# Side-chain replacements in a minibinder against holo-ACP synthase

The starting design was a 71-residue minibinder modelled against holo-ACP synthase from Bradyrhizobium. All structures and binding outcomes here came from computation, and none was measured.

Target sequence: MKRRGIRYLERLFTANEIDAGTNRRDAAGFFARRFAAKEACAKALGTGITGRVGWHDIDISTDGLGAPKIALSGGALRRARRLAPKDSKISAHVSFTTARGICLAIVVVEATAVSIERIS

Starting design: MDEEVRKKFVAINEEAFEAARKAQKEKGPSFLIVQIPFEDEDGKRILNSFRFEAKTLEEAEKIMKEYREKL

Predicted starting complex, target first:
């Protein structure tokens, strides 16, 4: 991954992800873990990466404390909404690590019933 | 399964479910879709891939516990 060039990274990762991983001491590991997390997310949605659920529809970032975050957009979000009960709030949660040369990831896609208390 | 890998698997499982639990406390019952891949050290193949759906976080945690017992 180190010497694949920017075009390869842009195919798989969002600008935000590339910005976060470029110039890191372990850039290869950084992107490998996020690649695994994106693949896990696409599989959680039941499709894998396809023409309708693309690599850029899934963004892996970190919060101010360094905890990984995952955001769905475009085809990934639309697919999640189709799997979930109508009128649900979609949330996704991710965690990942590497151990003994194995890349581990878990994605939980959660659909929570929306409490609409403003309708009378 | 290697003990270090198992410990790390449990750790990331707990992290992801804790985030889901926080959201559920605020919103009540939810529907969950969970996916867990394991890949070889160079990414050549998935050692395990496990996807399930559950009506509640409690159900999801039970399913995950049973899966972990098999690893």
């Amino acid at each position: 991954m180190k010497r694949r060039g920017i075009r390869y990274l842009e195919r798989l990762f969002t600008a935000n992800e590339i910005d976060a991983g470029t110039n890191r001491r372990d850039a290869a590991g950084f992107f490998a873990r996020r690649f695994a997390a994106k693949e896990a997310c696409a599989k959680a949605l039941g499709t894998g990466i396809t023409g309708r659920v693309g690599w850029h529809d899934i963004d892996i970032s970190t919060d101010g404390l360094g905890a990984p975050k995952i955001a769905l957009s475009g085809g990934a979000l639309r697919r999640a909404r189709r799997l979930a009960p109508k009128d649900s709030k979609i949330s996704a949660h991710v965690s990942f690590t590497t151990a003994r040369g194995i890349c581990l990831a878990i994605v939980v896609v959660e659909a929570t019933a929306v409490s609409i208390e403003r309708i009378s | 399964m290697d003990e270090e890998v198992r410990k790390k698997f449990v750790a990331i499982n707990e992290e992801a479910f804790e985030a889901a639990r926080k959201a559920q406390k605020e919103k009540g019952p939810s529907f969950l879709i969970v996916q867990i891949p394991f890949e070889d050290e160079d990414g050549k193949r998935i050692l395990n891939s496990f996807r399930f759906e559950a009506k509640t976080l409690e159900e999801a945690e039970k399913i995950m516990k049973e899966y972990r017992e098999k690893l």

The binder's first strand paired with the target's edge strand, making backbone hydrogen bonds to target C103, V107, V109 and A111. Its first helix lay across the target's sheet, over H93, S95, T97, L104 and I106. From the second strand, binder R51 reached the end of a target helix at K43 and A44.

Each trial was compared with the reference, the best design up to that point, and replacements were carried forward only where stated. Replaced residues always belong to the binder.

## The first helix and the paired strand

Trial 1 made A16D, at a helix alanine that had rested on target I106. Computed binding went down sharply. No reliable pose emerged, probably because a carboxylate is costly to bury against a hydrocarbon side chain.

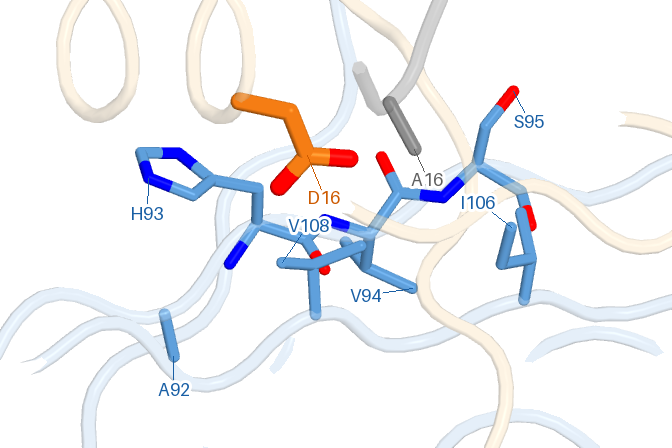
A16D, overlaid on the earlier pose, near target H93, S95, I106 and V108, with the old side chain gray, the new one orange and target residues blue. Only one of the repeated predictions is pictured each time, with dashes for its possible hydrogen bonds; only those that persist from model to model count as bonds in the text.

Trial 2 made A16S + I36R, replacing helix and strand residues that both touched target I106. The variant underperformed badly in silico and could not be placed with confidence. Both replacements brought polar groups to a nonpolar patch, a plausible cause, though their effects were not separated.

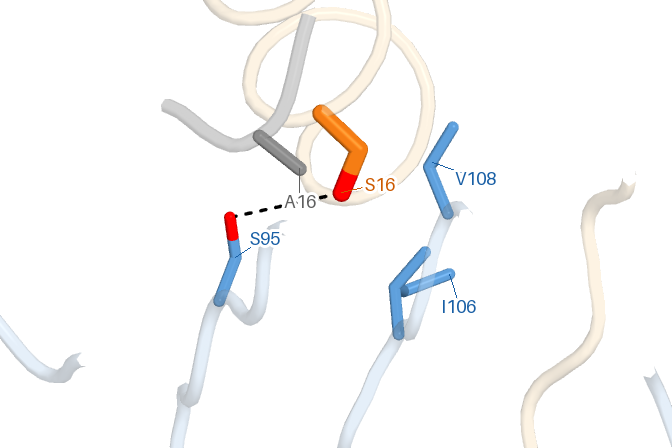
A16S beside target S95, I106 and V108.

Trial 3 made F9L + L32Y. Helix residue F9 had grazed target L104, and strand residue L32 had lain against target V108. Computed binding was essentially unchanged. L9 still only grazed, while Y32 met target L83 and hydrogen-bonded to V109 through its backbone. Binder S30 lost its contacts with target E110 and T112, so gains and losses may have cancelled.

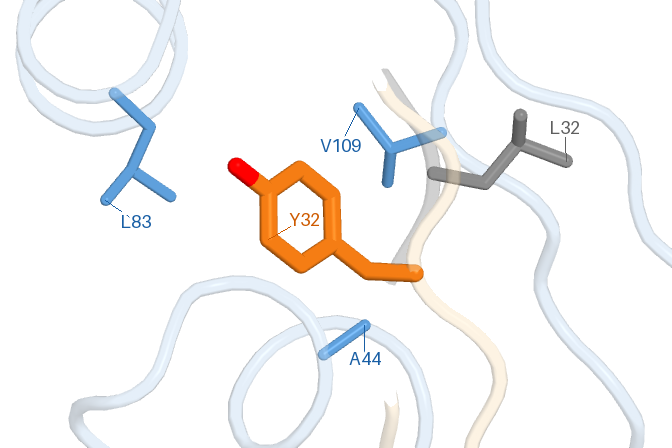
L32Y near target A44, L83 and V109, with the old binder overlaid on the new pose.

## The two ends of the paired strand

Trial 4 made K27N + E41M. K27, late in the helix, had touched target T112 and sat near the like-charged K89. Loop residue E41 had packed against target G101 and shared a backbone hydrogen bond with it. The modelled interface improved, and the pair was carried forward. N27 kept the T112 contact and hydrogen-bonded to K89, plausibly turning repulsion into attraction. M41 had no consistent target contact, and neither replacement could be credited alone.

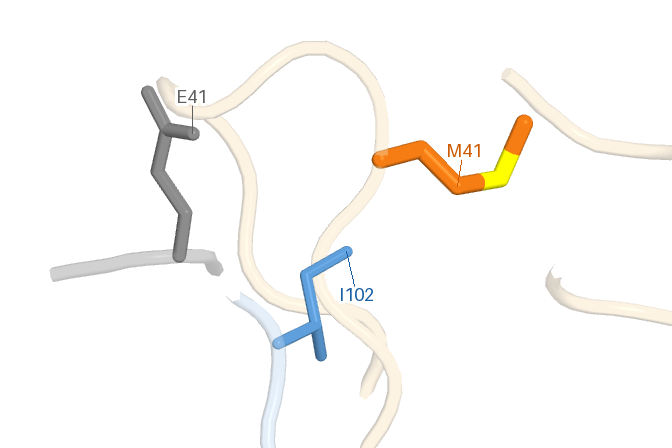
E41M near target I102, with the old binder overlaid on the new pose.

## The helix face and the neighboring strands

Trial 5 made A20N, at a helix position that had packed against target H93. The replacement was expected to reduce affinity greatly. The model found no dependable pose, suggesting that a larger, polar amide fitted poorly between helix and sheet.

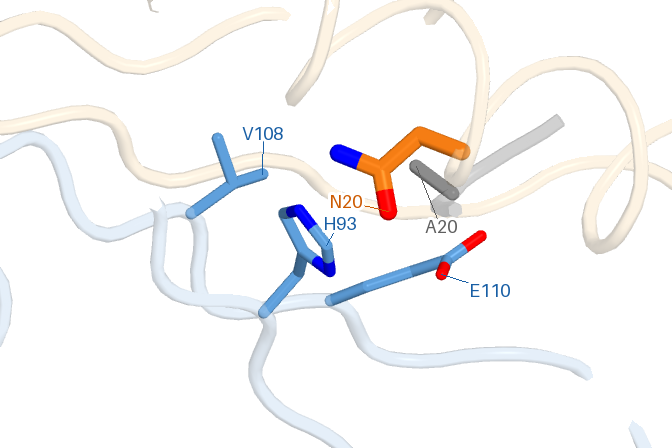
A20N beside target H93, V108 and E110.

Trial 6 made F38K + R51A. Strand residue F38 had brushed target C103, L104 and A105, while R51 had packed on target A44 and hydrogen-bonded to the backbone of K43 and A44. The modelled interface deteriorated severely. The pose became uncertain, which could reflect a charge placed near nonpolar residues, the missing arginine, or both.

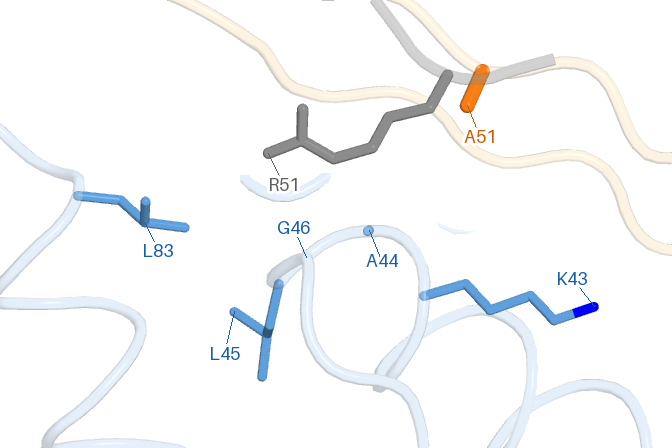
R51A near target K43, A44, G46 and L83.

Trial 7 made F17V + S30N. Helix residue F17 had lightly touched target I106 and V108, and loop residue S30 had hydrogen-bonded to target E110. Computed binding fell steeply. N30 preserved that bond and added target T112, but V17 had no stable contact and binder N13 left I106. Looser helix packing may have mattered, although these shifts hardly explained so large a drop.

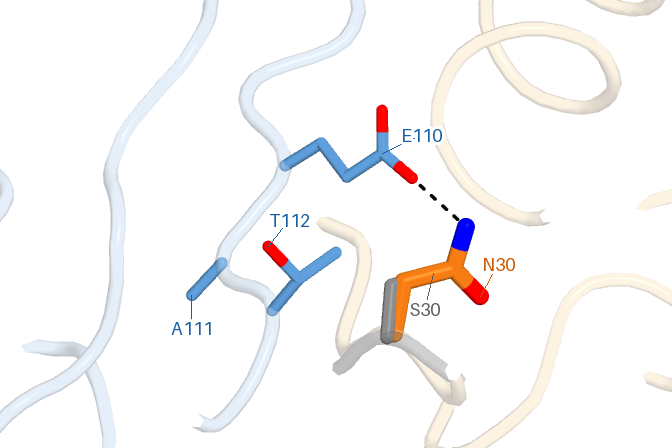
S30N beside target E110, A111 and T112.

Trial 8 made F38L + R51A, again replacing the ring that skimmed target L104 and the arginine bonded to the target's backbone. This pair strongly underperformed in silico. L38 packed on L104, but A51 only grazed target K43. Arginine can donate hydrogen bonds to exposed carbonyls at a helix end, and alanine cannot, making R51A the suspect shared with trial 6. It was never tested alone.

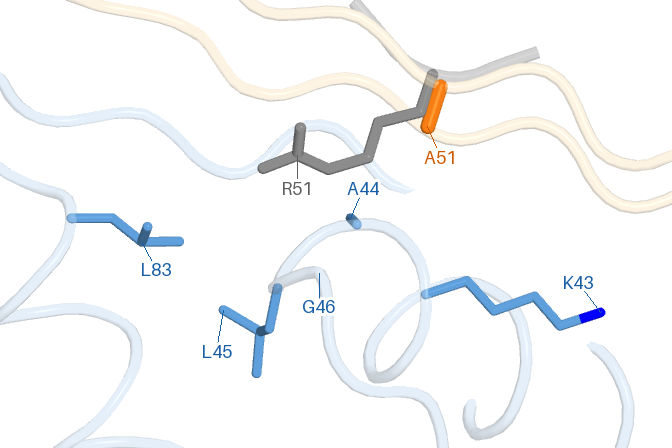
R51A with target K43, A44, L45 and G46.

Trial 9 made I12M + I36L. Helix residue I12 had covered target S95, F96, T97, L104, A105 and I106, whereas I36 had only skimmed A105 in this reference. Computed binding went down. L36 reached I106, but M12 lost F96 and T97, hinting that branched isoleucine matched this surface better.

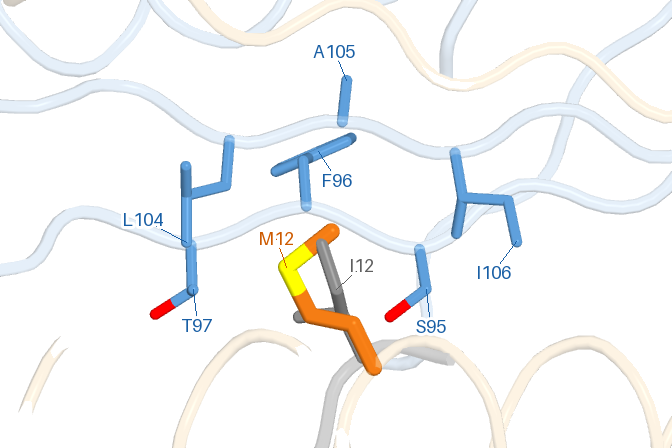
I12M over target S95, F96, T97, L104 and I106.

Trial 10 made K8L + I33W. Helix residue K8 had lain on target T97 and A99, and strand residue I33 had touched target L83 and bonded to the V109 backbone. A large reduction in affinity was predicted. Those contacts survived and W33 added target A84 and A111, yet binder V5 lost target A99, R100 and L104. The bulky indole may have shifted the binder, though K8L could also have disturbed the helix.

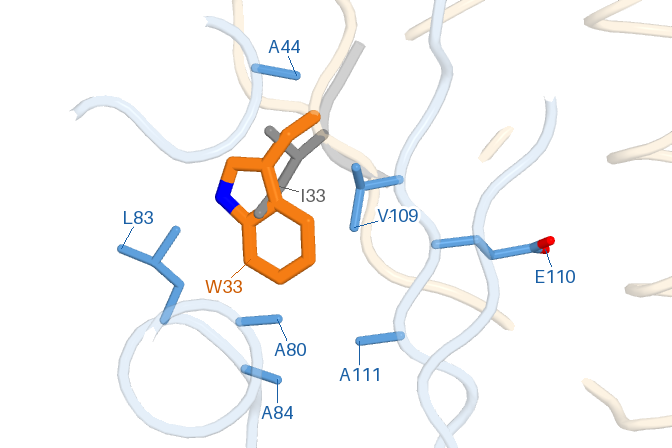
W33 of I33W among target L83, A84, V109 and A111.

## The acidic contacts and the loop after the strand

Trial 11 made A23S + E39I. Helix residue A23 had been in faint contact with target H93 and E110, and the binder's E39, on the strand, with target I102. The variant outperformed in silico and became the reference. S23 hydrogen-bonded to E110, while I39 packed on target A36 and E39 and bonded to the C103 backbone. Binder M41 now engaged target T98 and G101. The new hydroxyl bond and the removal of an acid near the target's own E39 were both plausible contributors.

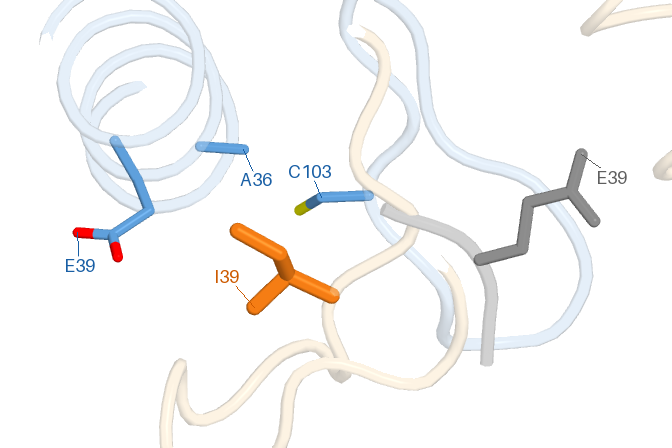
E39I beside target A36, E39 and C103, with the old binder overlaid on the new pose.

Trial 12 made I12F + G43Y. I12 had spanned the target's sheet from S95 to I106, and loop residue G43 had grazed target F35. The modelled interface deteriorated markedly. F12 touched the same residues as isoleucine, and Y43 found no lasting partner. Binder E15 lost its hydrogen bond to target S95, and binder L47 left target I102. Either a poorly fitting ring or loss of glycine's flexibility could have displaced them.

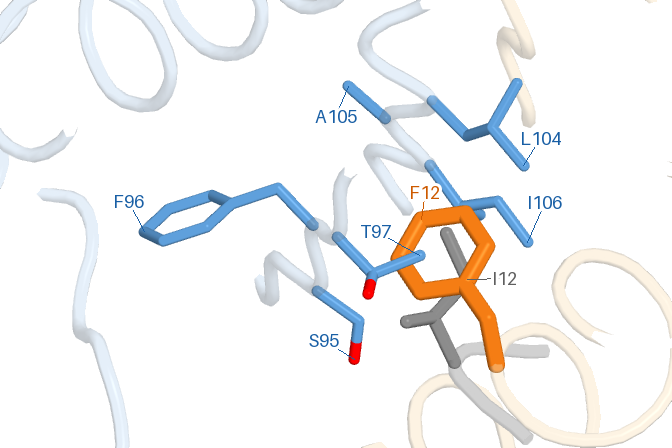
I12F over target S95, F96, T97, L104 and I106.

Trial 13 made L32G + M41F. L32 had rested on target V108, and M41 on target A32, T98 and G101. Predicted affinity declined. F41 added target G29 and C103 but lost the backbone bond to G101, while G32 only brushed target V109. Binder P37 also lost its backbone bond to target A105. Glycine tends to destabilize strands, so weakened pairing was a reasonable explanation.

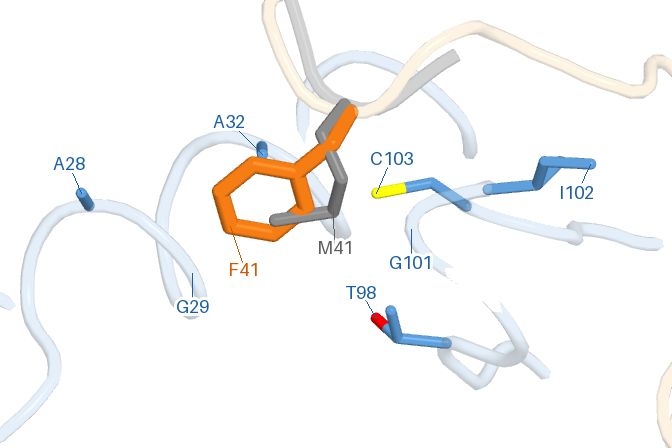
M41F among target G29, A32, T98, G101 and C103.

Trial 14 made M41E alone, restoring the original glutamate where methionine had touched target A32, T98 and G101. Computed binding dropped. E41 kept both its packing and its backbone bond at G101, but lost A32 and T98. Methionine therefore helped in this background, probably through its nonpolar reach.

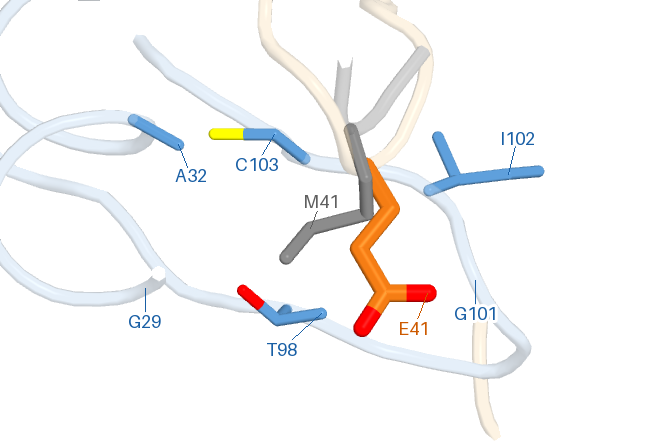
M41E near target A32, T98 and G101.

## The sheet around target H93 and the facing helix

Trial 15 made A20M + R51K. A20 had lightly touched target H93, V108 and E110, and R51 had bonded to the backbone of target K43 and A44. The pair was expected to reduce affinity. M20 packed on H93 and V108, but binder F17 and V34 left target I106, and K51 bonded only to A44. Crowding under the helix and lysine's more limited hydrogen bonding were both possible causes.

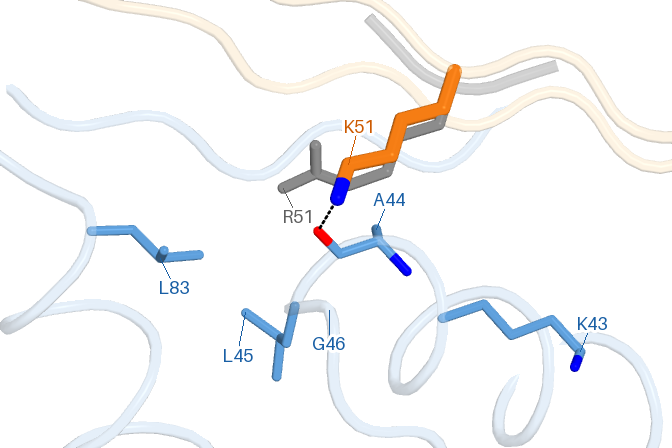
R51K near target K43, A44 and G46.

Trial 16 made A19I, enlarging a helix residue that had sat against target H93. It underperformed in silico. I19 touched the same histidine, and the contacts offered no clear explanation, although isoleucine generally suits a helix less well than alanine.

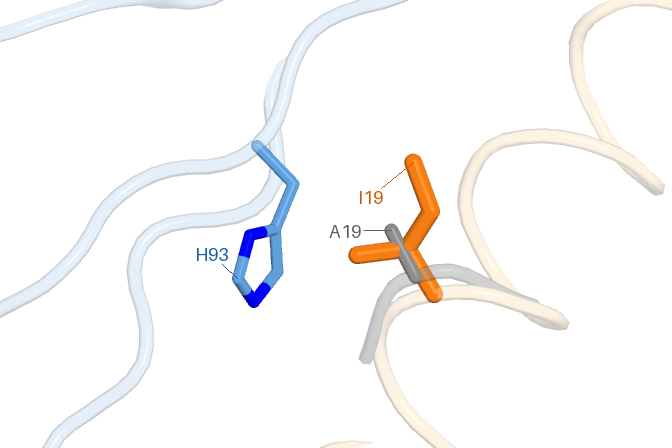
A19I beside target H93.

Trial 17 made P37I, at a strand proline that had packed on target A40 and A105 and bonded to the A105 backbone. The modelled interface improved greatly, and the replacement was retained. I37 kept that bond and packed against target A36, A40 and K43, while binder I39 gained target F35. Isoleucine favors strands and restores the backbone NH that proline lacks, so it probably supported the pairing while filling space against the target helix.

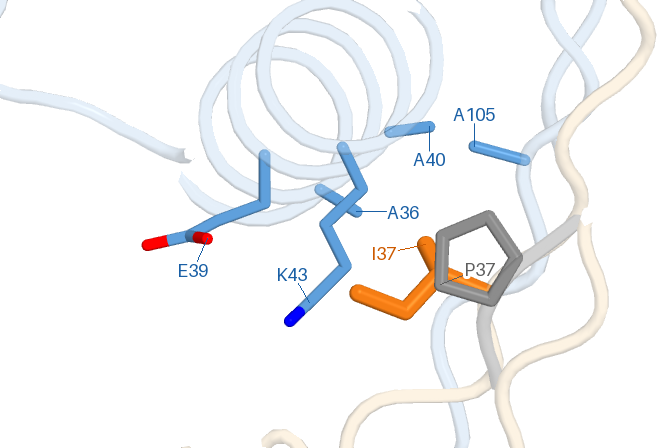
P37I among target A36, A40, K43 and A105.

## The complete interface

The best design carried A23S + K27N + P37I + E39I + E41M. It had a confidently predicted interface and far outperformed the starting design in silico.

Final design: MDEEVRKKFVAINEEAFEAARKSQKENGPSFLIVQIIFIDMDGKRILNSFRFEAKTLEEAEKIMKEYREKL

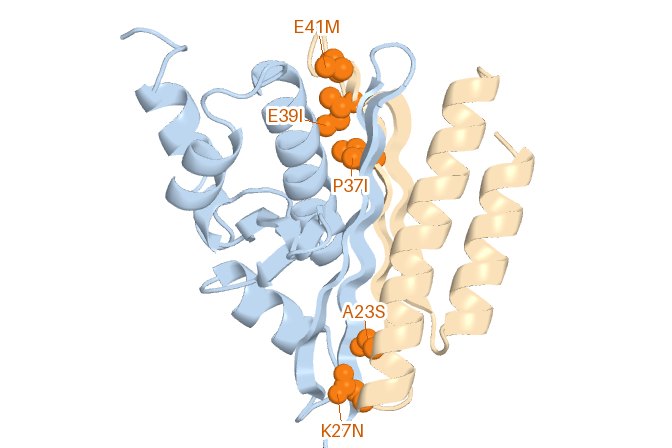
The final complex, with the target pale blue, the binder pale orange and side chains that differ from the start as orange spheres.

The predictions favored a binder strand paired along target C103 to A111, with branched nonpolar side chains at binder positions 37 and 39 facing target A36 and its neighbors. Methionine was preferred to glutamate at position 41. On the binder helix, the models favored alanine at 16, 19 and 20. With less certainty, since the replacements came in pairs, they also favored I12 over the target's sheet, neutral hydrogen-bonding residues at 23 and 27 for target E110 and K89, and R51 at the backbone of target K43 and A44.

The predictions argued against charge near target I106, larger side chains where the helix met target H93, and proline at position 37. Variants with bulky rings at 12 or 33, or glycine at 32, also lost computed binding, even when some new contacts formed.